An aspartate on a helix of the target, flanked by lysines and a leucine, marks the site considered here, which also takes in a proline-containing loop and a short strand. The target comes from MmeI, a type IIL restriction-modification enzyme, and the binder is a nanobody, numbered sequentially along its chain. All structures and changes in binding are computed, and none has been checked by measurement.

Target: MKQPQTDYLCLPKVVSERRDYFTVQRYEQEIIASDLVYTAEDPDGLMFALASSSMFMTWQKTIGGRLESRIRFANTLTWNTFPVPELDEKTRQRIINAGKKVLDARALHPERSLAEHYNPLAMAPELIKAHDALDREVDKAFGAPRKLTTVRQRQELLFANYEKLTTNEK

Starting nanobody: EVQLVESGGGLVQPGGSLRLSCAASDYTVSSYIFGWYRQAPGKGREFVAAIDSDGGTGYADSVKGRFTISRDNSKNTVYLQMNSLRAEDTAVYYCAAKHPFSPGFTYWGQGTQVTVSS

Here is the predicted structure of the unmutated complex.
Amino acid sequence: MKQPQTDYLCLPKVVSERRDYFTVQRYEQEIIASDLVYTAEDPDGLMFALASSSMFMTWQKTIGGRLESRIRFANTLTWNTFPVPELDEKTRQRIINAGKKVLDARALHPERSLAEHYNPLAMAPELIKAHDALDREVDKAFGAPRKLTTVRQRQELLFANYEKLTTNEK
Amino acid sequence: EVQLVESGGGLVQPGGSLRLSCAASDYTVSSYIFGWYRQAPGKGREFVAAIDSDGGTGYADSVKGRFTISRDNSKNTVYLQMNSLRAEDTAVYYCAAKHPFSPGFTYWGQGTQVTVSS
């Protein structure tokens, strides 16, 4: 594997349908990831925050199901088509900071694997709180007045943003 | 650079209590996560407790209910209150700190000895 040019994400190729969140790990540039994951550059933590949100999980479930009828949630198509709206600097920084709080909450239980952290029957309260806060910021950035509670609400915003980004406006 | 200095270790009888302190050298650490690890002779280093900048805490199962981690940002100090001590708690205890977005704890103290014996 080539050494990445910035800090980067490892994205799982397969995610259990039991998880409420797409579970990514973030590494410093110097760490070499195995070939069992996808990697993506993330110099400031924005991509970690977005990938960790319910909005991204909804996109993965929506596009993954239509493009590969049954199995893989994370792939190159899903990642490259995730329709992030333009973010002003304040919104961008709030999302980044909320993503940092997810990493902080994981660090309260450093002995746990990602699978242990995200077991729905045993998620730590601090991790739940961090994800709720992240979802509030990301949902708002996609056009919601507050944190969304349904997959349908998120799908409507995702497709509206996708259409906006793929029309003749590029 | 962050420097961490532990204190408060010593000899104590089973069932007793001890309070460890960890002083941090730099006021910029208010956003850092702090933790306590311990290492008994011949064993690997074991997680004990962690506290985030907002006061959220995590504990190893072996100490939950007996140990309490806390922090005082005005003094740049982290504490570990250890109650109901057992012989199995005998170890060198290390204070550790994690910068936000670091993958793990990267700053470590030199350790303080805790010995629990009758």

Initially, binder K98 forms a salt bridge with that aspartate, target D104, and binder I33 rests against it. Binder D54 pairs with target K101, binder A50 and D52 lie against target L108, and framework F47 covers target P110 and E111. Each step edits the parent sequence, meaning the best design so far.

The predicted outcome of P103->T + F105->Y, both in CDR3, is a gain in binding. Where proline only lay against target E28, threonine hydrogen-bonds to it and also reaches target R26. Position 105 trades packing on target P110 for a hydrogen bond to the backbone of target A107. Both new hydroxyls plausibly suit these polar partners, though neither edit can be credited alone. The pair enters the parent sequence.

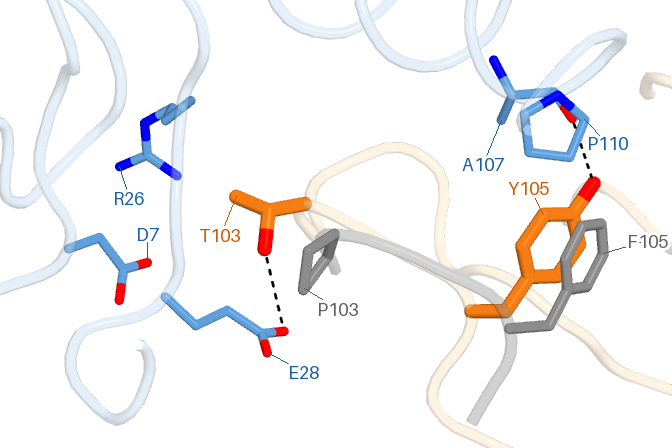
P103->T + F105->Y near target R26, E28, A107 and P110, with old side chains gray, new ones orange and target residues blue. Only one of the repeated predictions is pictured each time, with dashes for its possible hydrogen bonds; the text follows the consensus of the predictions, so the two can differ.

The A50->Y variant is predicted to underperform the parent sequence by a wide margin. This CDR2 alanine sits against target L108, and with tyrosine no reliable complex emerges. The space probably cannot hold a ring, and alanine stays.

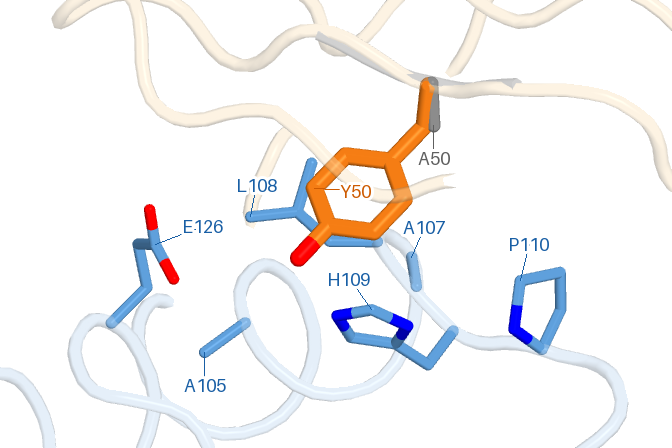
A50->Y overlaid on the parent pose, near target A107, L108 and H109.

Computationally, the binder carrying K98->L + F101->M in CDR3 compares very unfavorably with the parent sequence. Lysine had paired with target D104 and touched A107, while phenylalanine lay against target K100; the variant finds no dependable placement. Leucine cannot form the salt bridge, a likely cost, but the edits are not separated. Both are dropped.

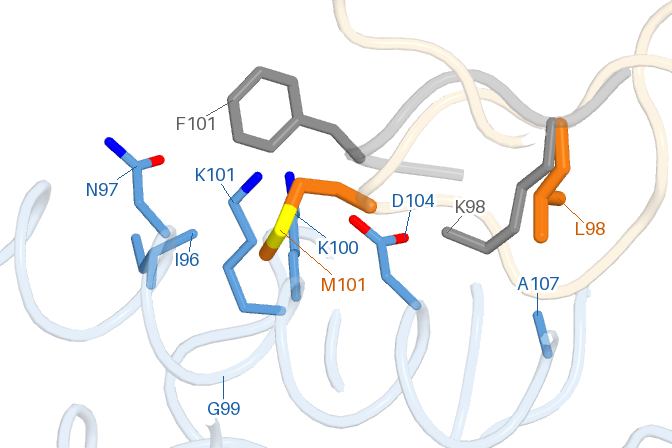
K98->L + F101->M overlaid on the parent pose, near target K100, D104 and A107.

For T106->A, the predicted verdict is neutral for binding. The CDR3 threonine only grazes target E28, and alanine makes no lasting contact, so little seems to be at stake. Threonine is retained.

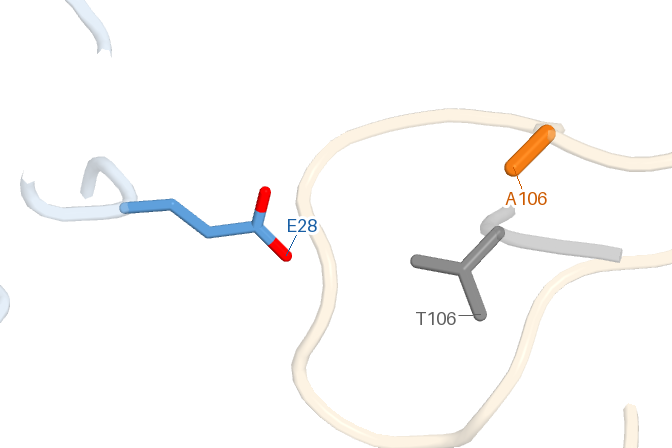
T106->A near target E28.

The modelled effect of G104->D in CDR3 is an improvement on the parent sequence. Glycine brushed target E28, and the new aspartate merely brushes target Y27. Next door, however, binder T103 gains a backbone-to-backbone hydrogen bond with target R26, suggesting that the edit helps by adjusting the loop's shape. It is carried forward.

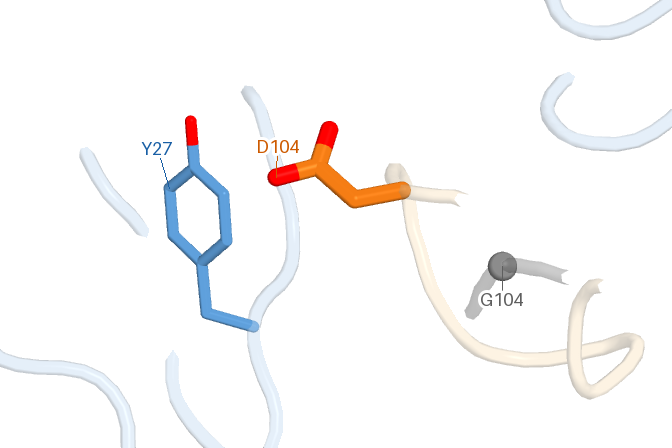
Binder G104->D near target Y27.

The predicted outcome of I33->R in CDR1 is a large loss of binding. Isoleucine rests on target D104, whereas the arginine variant has no credible pose. Although arginine could in principle pair with aspartate, it may crowd binder K98, which already does so. The edit is discarded.

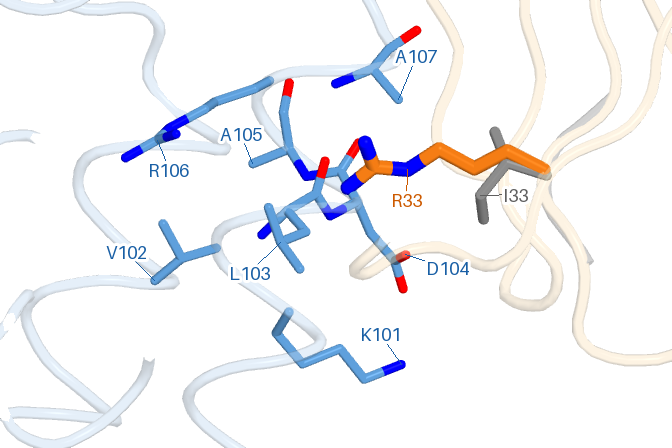
I33->R overlaid on the parent pose, near target K101, D104 and A107.

The Y59->S variant's computed binding parallels that of the parent sequence. The CDR2 tyrosine skims target L108 and H109, and serine skims only L108. The ring appears to contribute little, and the parent is unchanged.

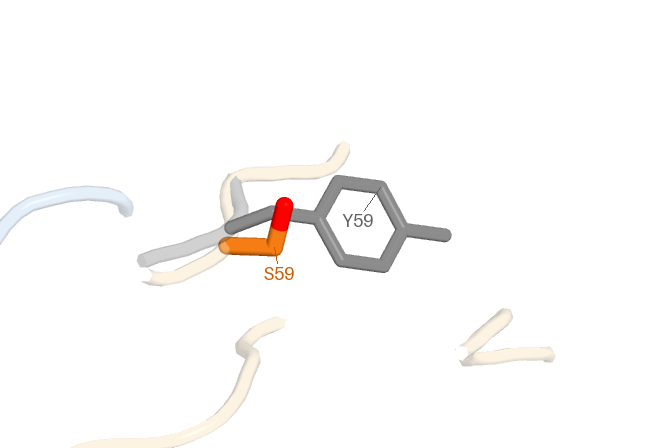
Y59->S, with no target residue close enough to draw.

In the models, the binder carrying D52->R + G56->N in CDR2 fares far worse than the parent sequence. Both original residues lightly touch target L108 here, and the variant cannot be placed with confidence. Added bulk, or a positive charge near target K101, could be responsible. Neither edit is kept.

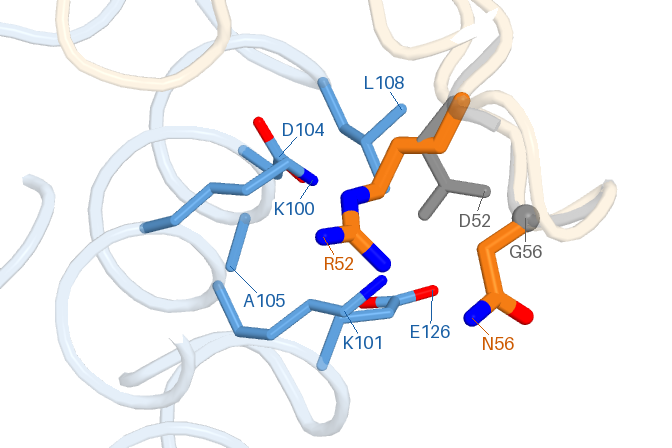
D52->R + G56->N overlaid on the parent pose, near target K101, D104 and L108.

The edit F101->G is predicted to stabilize binding. Phenylalanine lay against target I96 and K100, with a backbone hydrogen bond to target R26. Glycine gives these up and bonds through its backbone to target D104, while binder T103 loses its backbone-to-backbone bond with R26. Glycine's flexibility may let CDR3 settle against the central aspartate, outweighing the lost contacts. The edit joins the parent sequence.

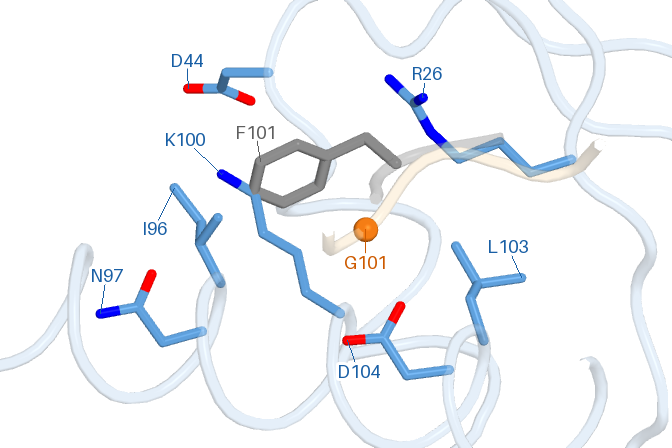
F101->G near target R26, I96, K100 and D104.

The computed effect of A50->I + G58->L in CDR2 is a steep reduction in binding. Alanine lay on target L108 and glycine grazed L108 and H109; the variant yields no trustworthy arrangement. Crowding would fit the earlier result with tyrosine at position 50, although either edit could be responsible. Both are set aside.

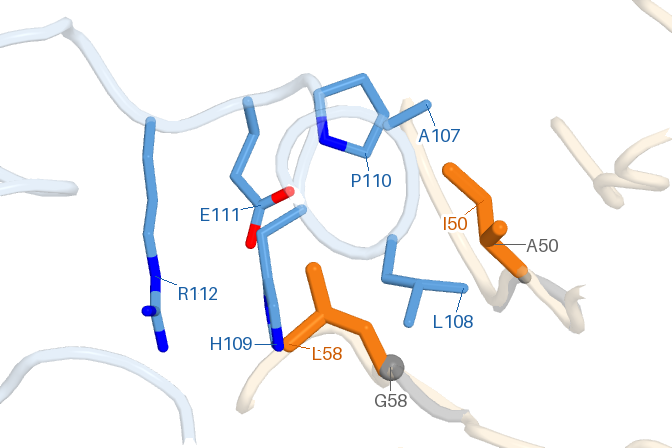
A50->I + G58->L overlaid on the parent pose, near target L108, H109 and P110.

The predicted outcome of Y32->F in CDR1 is no real change in binding. Neither ring makes persistent contact with the target, so the hydroxyl seems dispensable. Tyrosine remains.

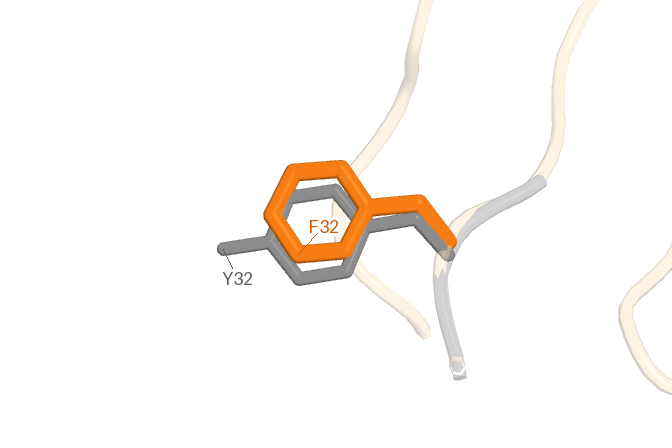
Y32->F, with no target residue close enough to draw.

The S53->K variant is expected to fall far short of the parent sequence in binding. The CDR2 serine just reaches target K101, but the variant docks differently, leaving its lysine without a stable partner. Repulsion between the lysines may disfavor the original pose. Serine is kept.

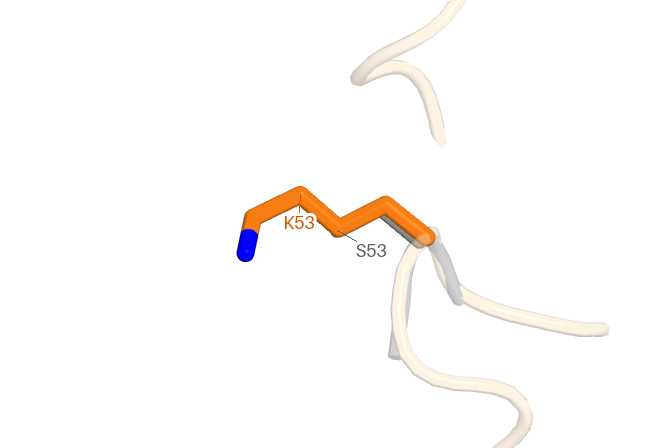
S53->K with the parent overlaid on the variant, and no target residue close enough to draw.

Computationally, the binder carrying K98->R binds much less favorably than the parent sequence. The pose changes, and light contact with target P120 and L121 replaces the salt bridge to D104 and the packing on A107. Since the charge is preserved, lysine's slimmer shape probably matters too. The edit is not adopted.

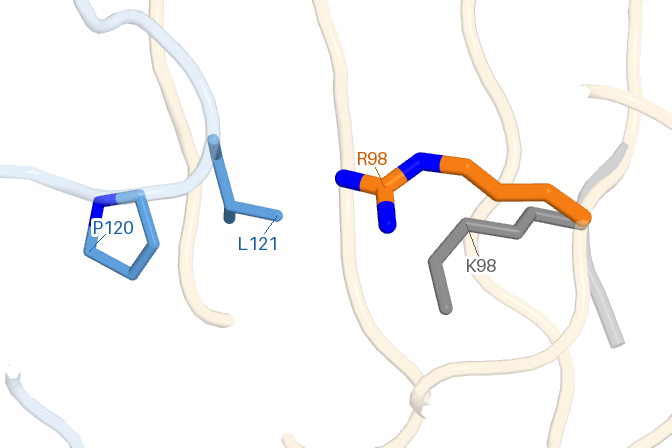
K98->R with the parent overlaid on the variant, near target P120 and L121.

Applied again, now with glycine at binder position 101, I33->R is predicted to be strongly destabilizing. Isoleucine's contact with target D104 again gives way to an unresolved pose, so removing the CDR3 ring has evidently not made arginine acceptable. Isoleucine stays.

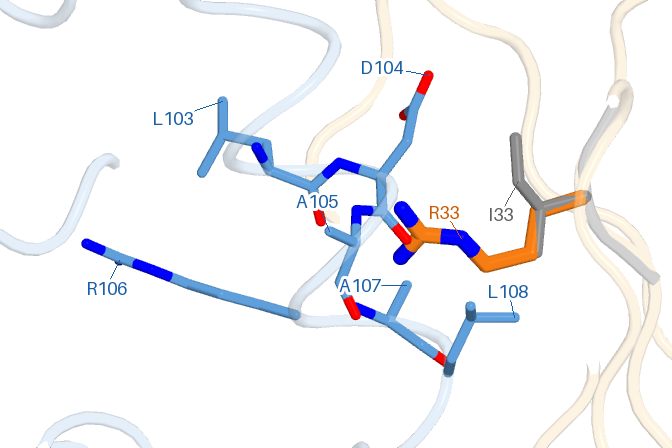
I33->R overlaid on the parent pose, near target D104, A107 and L108.

The modelled effect of G56->S in CDR2 is a large reduction in binding. Glycine grazes target L108 and E126, whereas serine hydrogen-bonds to target R18 in a different pose. Those faint original contacts do not explain the loss; the loop may need a backbone conformation that glycine adopts most easily. The edit is left out.

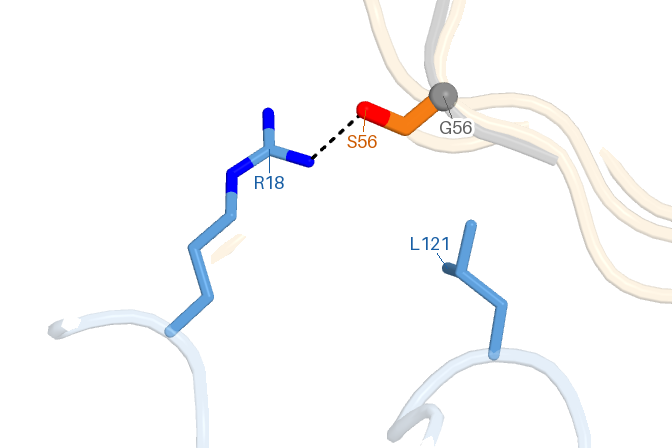
G56->S with the parent overlaid on the variant, near target R18 and L121.

The best design carries F101->G + P103->T + G104->D + F105->Y, all in CDR3. It is predicted to bind far better than the starting nanobody, with moderate confidence in the modelled interface.

Final nanobody: EVQLVESGGGLVQPGGSLRLSCAASDYTVSSYIFGWYRQAPGKGREFVAAIDSDGGTGYADSVKGRFTISRDNSKNTVYLQMNSLRAEDTAVYYCAAKHPGSTDYTYWGQGTQVTVSS

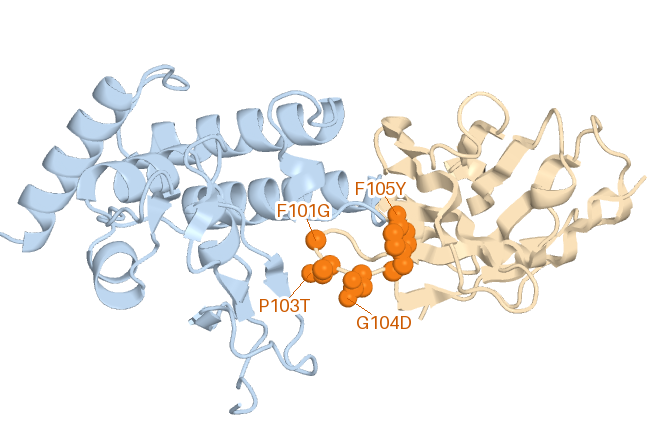
The whole final complex, with the target pale blue, the binder pale orange and side chains that differ from the start as orange spheres.

The predictions favor a binder centered on target D104, with lysine at binder position 98 for the salt bridge, isoleucine at 33 for packing and glycine at 101 for a backbone hydrogen bond. In the rest of CDR3, they favor T103 and Y105 together, bonding to the backbones of target R26 and A107, with an aspartate between them. Binder A50 and D52 cover target L108, while binder D54 pairs with target K101 and binder F47 covers target P110 and E111; these last two binder positions are untested. Binder positions 32, 59 and 106 tolerate the replacements tried. The models argue against arginine at 33 or 98, lysine at 53, and larger side chains at 50 or 56, where the binder faces target L108.